The target is a flavodoxin domain-containing protein from Sporolactobacillus.

Target sequence: MKSLIIYATKYGSAAEVARRIKNQLDGNTELINVMTDPAPTPNHYDTVILGGSIYMGKIQKQLTNYINKNLEELKKKNVGLYICAGHPDKDYVLNEFRNAFPEDLYKHALVKDTLGYVFNFEKLRFFDKLILRAFKGDSVSTSELYDDRIASFSQAFNK

Starting minibinder sequence: MISEEARQLALKYAEKARKAGHEKAYEILMAFANGKITRHEFLRYIMYYGMNDPEFKKFLESLN

Predicted complex (target, then binder):
């Protein structure tokens, strides 16, 4: 099995998720960060996995552009879709996920799931007073990768 | 349960959100103050909107 994982992140969890998926896929797997490198066409791969971060039903433009350019070829492949989403409401996230990809790709995908989230506190440096009082020295988790989901997602391709 | 100190600060911030017309911030802050969401859910809401919504980020910055 020859697999391609195309992910979109600069500093986020999508890259670490991609690495963990690769470690659990049979065969040869290439990783491409579409934010930094051109991604190859899907033609020579059996499996294509696409992953990004989501806000208000949108993934990164570079990932959307790749998908739109290669949509017909992607529909001939085993496809996986993942997102990294910080919103706590499960139904909200599901709706965002459905809206982030072309409907026919979403329906075609063999597996689709939310596999983690990461926050960057440096972008919100002024809101710490309430957080500090609410947590009172307890650990503040800024990320979570869902290892069980990542394993299930990966194993769907290994048959 | 959140501490009384955290509850009072959340209520203070919620009033600022109401006066400024920031409905989403008001809803999140009141839900936290009233114990309707956990502190971890509160953090996820604040970070989700604060990282992605410039109006929400501006409001949070105004609380400095």
């Amino acid at each position: 099995m020859k697999s391609l994982i195309i992910y979109a992140t600069k500093y986020g969890s999508a890259a670490e998720v991609a690495r963990r998926i690769k470690n659990q896929l049979d065969g040869n797997t290439e990783l491409i960060n579409v934010m930094t490198d051109p991604a190859p066409t899907p033609n020579h791969y059996d499996t294509v996995i696409l992953g990004g971060s989501i806000y208000m039903g949108k993934i990164q433009k570079q990932l959307t552009n790749y998908i739109n350019k290669n949509l017909e070829e992607l529909k001939k492949k085993n496809v996986g879709l993942y997102i990294c989403a910080g919103h706590p409401d499960k139904d909200y996230v599901l709706n965002e996920f459905r809206n982030a990809f072309p409907e026919d790709l979403y329906k075609h995908a063999l597996v689709k799931d939310t596999l983690g989230y990461v926050f960057n506190f440096e972008k919100l440096r002024f809101f710490d007073k309430l957080i500090l009082r609410a947590f009172k020295g307890d650990s503040v988790s800024t990320s979570e990768l869902y290892d069980d989901r990542i394993a299930s997602f990966s194993q769907a391709f290994n048959k | 349960m959140i501490s009384e100190e955290a509850r009072q600060l959340a209520l203070k911030y919620a009033e600022k959100a109401r006066k400024a017309g920031h409905e989403k911030a008001y809803e999140i802050l009141m839900a936290f103050a009233n114990g309707k969401i956990t502190r971890h859910e509160f953090l996820r809401y604040i970070m989700y909107y604060g990282m992605n919504d410039p109006e929400f980020k501006k409001f949070l910055e105004s609380l400095n």

All structures and outcomes here are computed predictions, and none comes from a binding measurement.

Problem 1. What does L60Y, in the binder's fourth helix, do to the starting design?

Solution. Predicted binding is essentially unchanged, so the starting design remains the running best. Leu60 only grazes target Leu124, whereas tyrosine rests against target Phe126 and hydrogen-bonds to Asp128. Meanwhile binder Phe42 loses its contact with target Ile131, which may offset the gain.

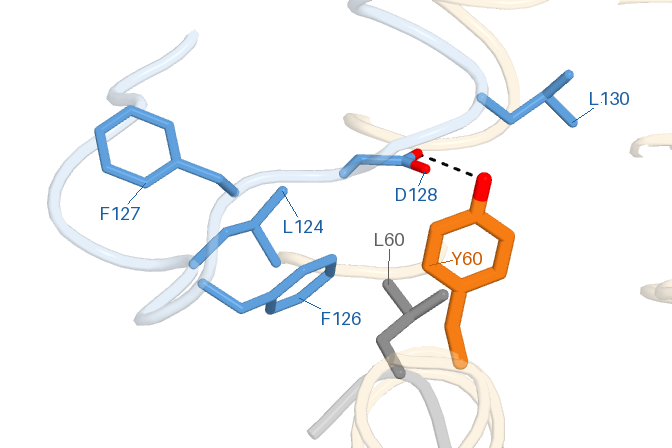
L60Y near target Leu124, Phe126 and Asp128, with the old side chain gray, the new one orange and target residues blue. Here and below, any dashes link polar atoms that lie close in one sampled model; the text counts only contacts that most of the models share.

Problem 2. How does H40E/G50A, in the binder's third helix, compare with the running best?

Solution. The candidate is expected to bind about equally well and is not kept. Glutamate touches target Phe135 just as histidine does, and Ala50 makes no lasting contact where glycine brushes target Leu124. Binder Asn64 gains a hydrogen bond to the target backbone, but binder Tyr48 loses one.

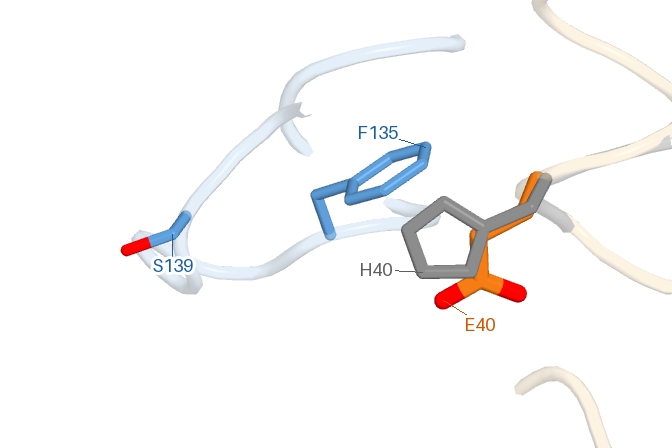
H40E with target Phe135 and Ser139.

Problem 3. What follows from F32L/M47A/M51Y, spanning the binder's second and third helices?

Solution. Predicted binding is improved, and this candidate becomes the running best. Leu32 keeps target Leu130 but gives up Ala134, while Ala47 keeps target Phe119 and Leu124 but gives up Phe121. Tyr51 retains methionine's contact with target Phe119, adds Lys123, Leu124 and Phe126, and hydrogen-bonds to the Asn120 backbone. Shrinking position 47 may make room for the ring one turn away, though no substitution can be credited individually.

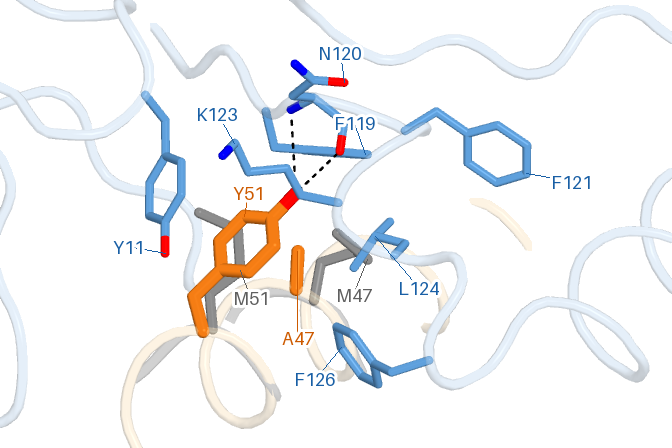
M51Y and M47A among target Phe119, Asn120, Lys123, Leu124 and Phe126.

Problem 4. What happens with E41P in the binder's third helix and L60I/E61R in its fourth?

Solution. The predicted loss is large. In the running best, Glu41 touches target Pro88, Leu60 lies against target Phe126 and Phe127, and Glu61 also meets Phe126. The candidate has no reliably modelled placement on the target. Proline lacks the backbone NH that helices use for hydrogen bonding, making it a plausible but unproven cause.

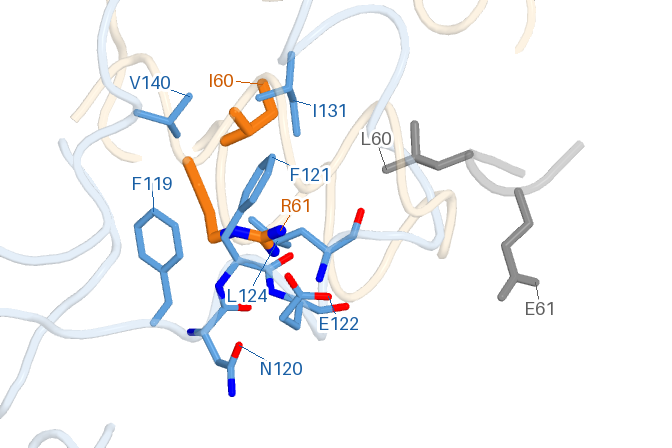
L60I and E61R overlaid on the earlier design's pose, with target Phe119, Phe121 and Leu124.

Problem 5. What is the effect of F42I alone, in the binder's third helix?

Solution. It is predicted to diminish binding. Phe42 sits against target Phe127 and Leu130, and with isoleucine the binder's position becomes uncertain. Both side chains are hydrophobic, so the ring's shape and reach probably matter here.

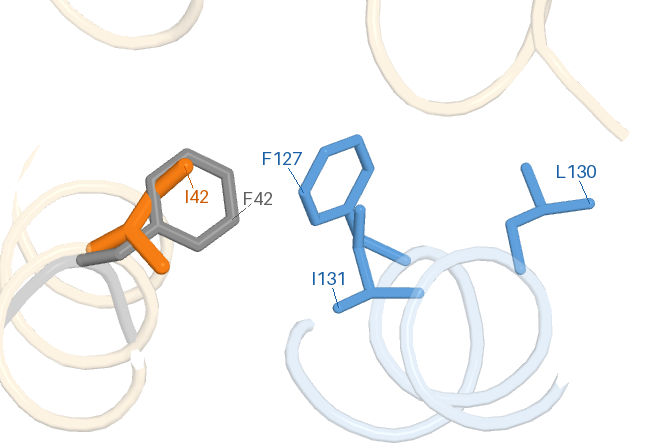
F42I beside target Phe127, Leu130 and Ile131.

Problem 6. How does A10S/L29V/N52R fare, with one substitution in each of the binder's first three helices?

Solution. The modelled interface deteriorates. Polar Ser10 only skims target Leu130, which alanine contacts more fully, and the shorter Val29 loses leucine's faint touch on the same residue. Arg52 keeps asparagine's contact with target Tyr55, but binder Tyr48 loses that ring and its hydrogen bond to the target's Met56 backbone. Either region could account for the decline.

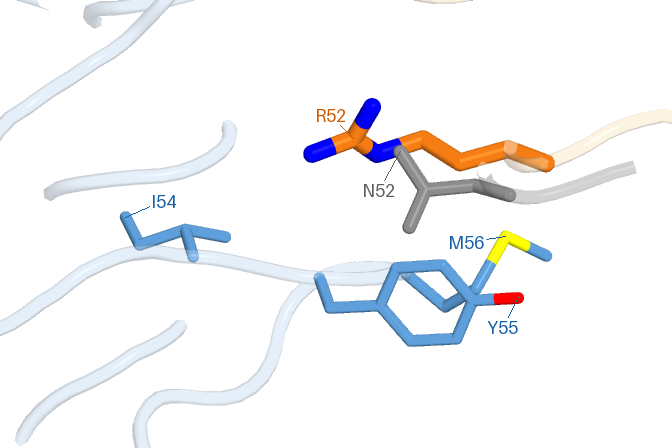
N52R near target Ile54, Tyr55 and Met56.

Problem 7. What does R39D do near the start of the binder's third helix?

Solution. Predicted binding is reduced. Arg39 forms a salt bridge with target Asp138, hydrogen-bonds to the Ala134 backbone and lies along Ala134 and Phe135. Aspartate keeps only the Phe135 contact. A short, negative side chain presumably cannot replace a long, positive one facing a carboxylate and a backbone carbonyl.

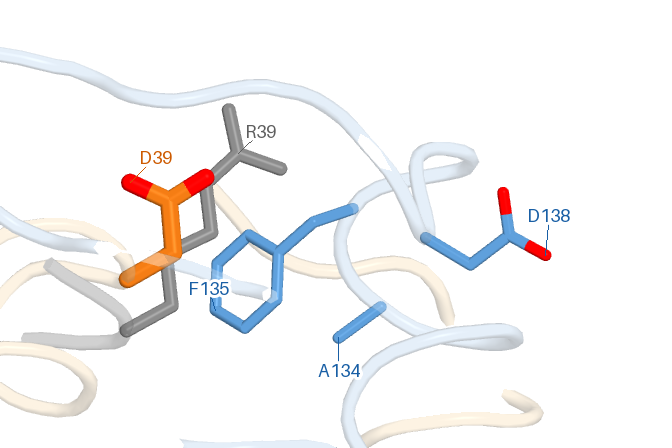
R39D with target Ala134, Phe135 and Asp138.

Problem 8. What comes of R39V/L43V/Y49H, all in the binder's third helix?

Solution. This candidate is expected to be a much weaker binder, and its placement is unresolved. Valine cannot reproduce Arg39's salt bridge to target Asp138. It also has less reach than Leu43, which contacts target Phe119, Ile131 and Phe135, while His49 replaces a tyrosine lying against target His87. The three effects cannot be separated.

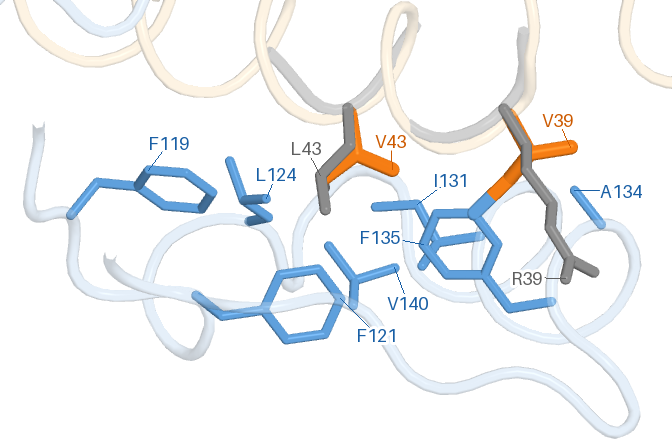
L43V and R39V facing target Phe119, Ile131, Ala134 and Phe135.

Problem 9. How does the binder respond to R44Y in its third helix and N64F at its C-terminus?

Solution. Predicted binding is sharply reduced. Arg44 hydrogen-bonds to the target backbone at Ala85, Gly86 and His87 and touches Pro88 and Tyr117. Asn64 hydrogen-bonds to the target backbone at Arg125, Asp128 and Lys129. With both rings present, no dependable binding arrangement emerges. Crowding at either site, or lost polar contacts at the terminus, could be responsible.

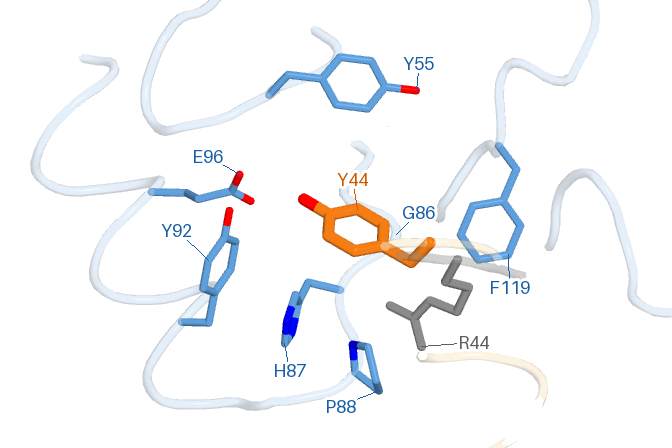
R44Y near target Gly86, His87, Pro88 and Phe119.

Problem 10. What does R39P, in the binder's third helix, change?

Solution. The result is a predicted loss. Proline still touches target Ala134 and Phe135, but forms neither the Asp138 salt bridge nor the hydrogen bond to the Ala134 backbone. Aspartate lacks the same interactions, which suggests that arginine's charged tip is what this site favors.

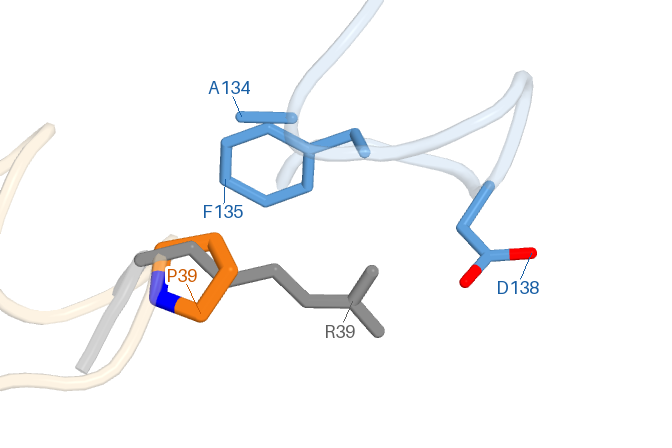
R39P with target Ala134, Phe135 and Asp138.

Problem 11. What is the effect of D53N, in the loop after the binder's third helix?

Solution. It is predicted to boost binding and joins the running best. Asp53 just brushes target Tyr55, and asparagine shows no consistent target contact in this comparison, although binder Asn64 gains one with target Phe126. The contacts explain little. Removing a negative charge may help indirectly.

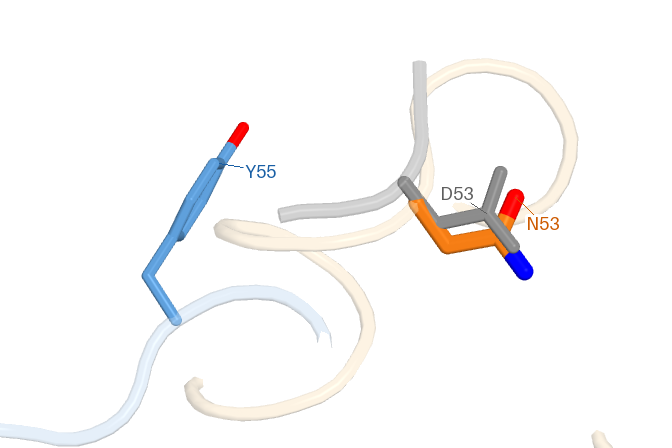
D53N beside target Tyr55.

Problem 12. How does R44L/Y51M, in the binder's third helix, compare with the running best?

Solution. The modelled interface improves, and both substitutions are retained. Leu44 gives up arginine's hydrogen bonds to the target backbone but nestles against Gly86, Pro88, Tyr117 and Phe119, a largely nonpolar patch that plausibly suits it. Binder His40 trades target Phe135 for Ser141 and a hydrogen bond to Tyr117. Restored Met51 touches target Phe119 and Lys123 while dropping tyrosine's Leu124 contact and Asn120 hydrogen bond, so that ring is evidently dispensable here.

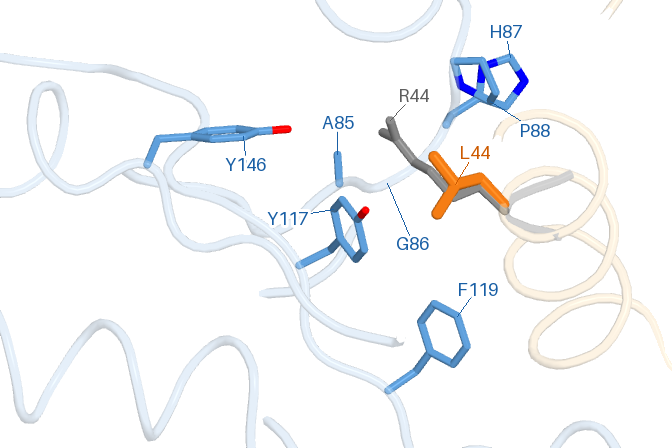
R44L among target Gly86, His87, Pro88, Tyr117 and Phe119.

Problem 13. What follows from R39A/G50Y in the binder's third helix together with N64Q at its terminus?

Solution. Predicted binding falls steeply, leaving no trustworthy model of the complex. Alanine removes the charge that pairs with target Asp138, and tyrosine adds bulk where Gly50 skims target Phe126. Glutamine pushes outward the amide with which Asn64 can hydrogen-bond around target Asp128. Any of these might contribute.

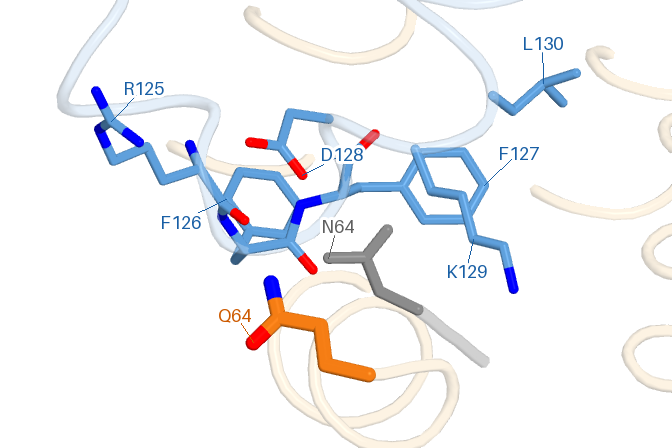
N64Q overlaid on the earlier design's pose, with target Arg125, Phe126, Asp128 and Lys129.

Problem 14. What happens with M1E/Y45L/N64D, at the binder's two ends and in its third helix?

Solution. A large loss is predicted. Position 1 has no persistent target contact either way, and Leu45 keeps tyrosine's contacts with target His87 and Pro88. Asp64 still hydrogen-bonds to the target backbone, but brings a negative charge close to target Asp128, a hydrogen-bond partner of Asn64. Repulsion is a likely contributor, though it is not tested alone.

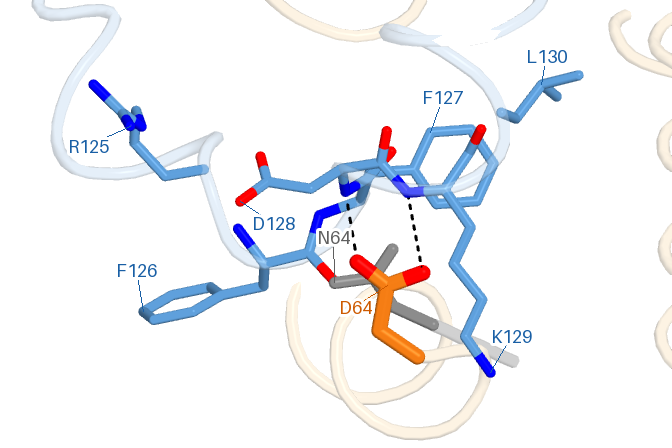
N64D beside target Phe126, Phe127, Asp128 and Lys129.

Problem 15. What does E61P do by itself in the binder's fourth helix?

Solution. It is predicted to diminish binding greatly. Glu61 lies against target Phe126, whereas proline makes no stable contact. Farther away, binder Leu43 gains target Phe121 but loses Leu124 and Ile131. Proline probably distorts the helix and shifts how the binder sits.

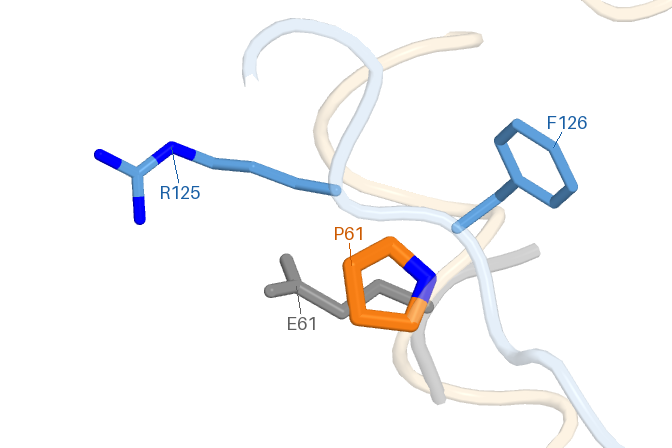
E61P near target Arg125 and Phe126.

Problem 16. How does F42W/N52W, in the binder's third helix, fare?

Solution. Far weaker binding is expected. Phe42 contacts target Leu130 and Asn52 contacts target Tyr55, but the candidate cannot be placed with confidence. Tryptophan may be too bulky at either site. Together with F42I, this hints that position 42 needs a close fit, although N52W clouds the comparison.

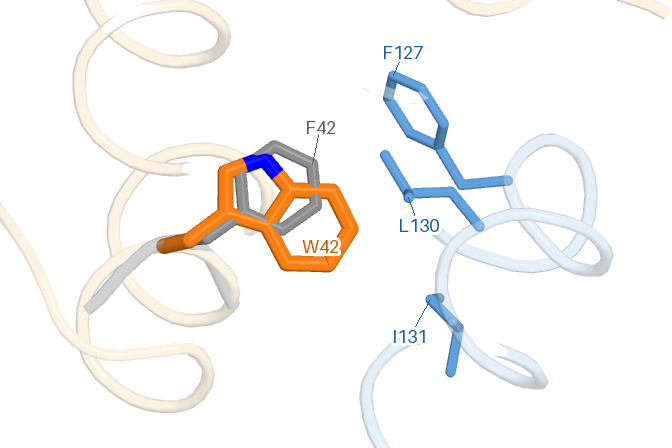
F42W with target Phe127, Leu130 and Ile131.

Problem 17. What results from Y49A/K57E, in the binder's third and fourth helices?

Solution. The modelled interface deteriorates badly, and the binding arrangement is uncertain. Alanine removes a tyrosine that rests on target Tyr55 and His87 and hydrogen-bonds to the latter. Glutamate reverses the charge of Lys57, which lies along target Phe126. Losing the ring seems costly, but the charge change may share the blame.

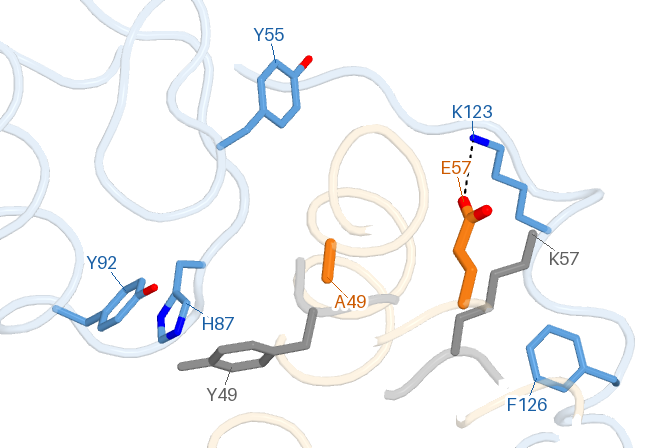
Y49A and K57E with target Tyr55, His87, Lys123 and Phe126.

Problem 18. What is the effect of L44Q, in the binder's third helix?

Solution. Predicted binding is greatly reduced. Glutamine hydrogen-bonds to the target's Gly86 backbone and still touches Pro88 and Tyr117, but loses leucine's contact with Phe119. Arginine, which also reaches Phe119, belongs to an earlier running best, so polar groups are not excluded. Covering the nonpolar patch seems to matter more than a backbone hydrogen bond.

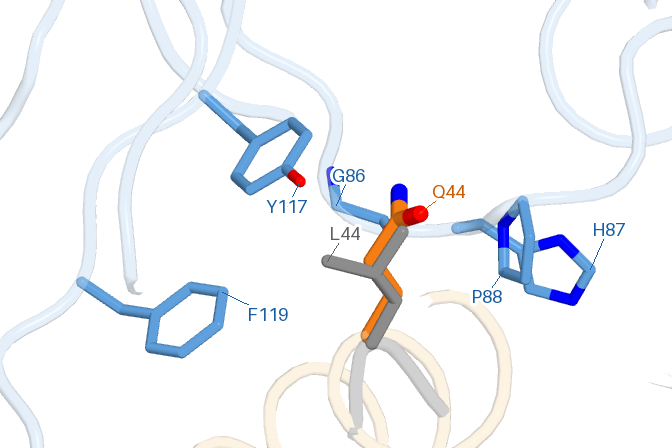
L44Q among target Gly86, His87, Pro88, Tyr117 and Phe119.

The best design overall is the candidate from Problem 12. It carries F32L/R44L/M47A/D53N, with position 51 back at methionine, and is predicted to bind far better than the starting design.

Final sequence: MISEEARQLALKYAEKARKAGHEKAYEILMALANGKITRHEFLLYIAYYGMNNPEFKKFLESLN

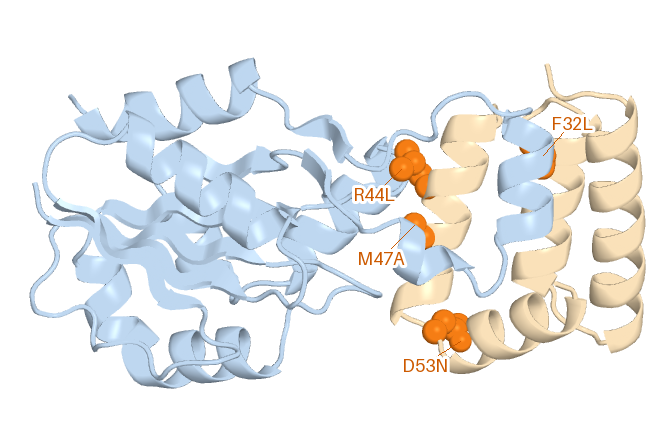
The final complex, with the target pale blue, the binder pale orange and side chains that differ from the start as orange spheres.

The predictions favor a binder whose third helix lays well-fitted nonpolar side chains across the target. Leu44 covers target Pro88, Tyr117 and Phe119, Phe42 meets target Leu130, and Leu43 reaches target Phe119, Leu124, Ile131 and Phe135. Alanine at 47 and leucine at 32 suit this arrangement, though neither is tested alone. Binder tyrosines 45, 48 and 49 gather around target His87, while the fourth helix lies against target Phe126 and Phe127.

At the edges, the predictions favor arginine at binder position 39, opposite target Asp138, and neutral asparagine at 53. Asparagine also looks preferable at 64, beside target Asp128, although every replacement there comes with other substitutions.

They disfavor removing Arg39, isoleucine at 42, glutamine at 44 and proline at 61. With less certainty, they also argue against bulky rings at 42, 44, 50, 52 and 64, the loss of Tyr49 and a negative side chain next to target Asp128. An added hydrogen bond does not by itself ensure a predicted gain, as L60Y and L44Q show.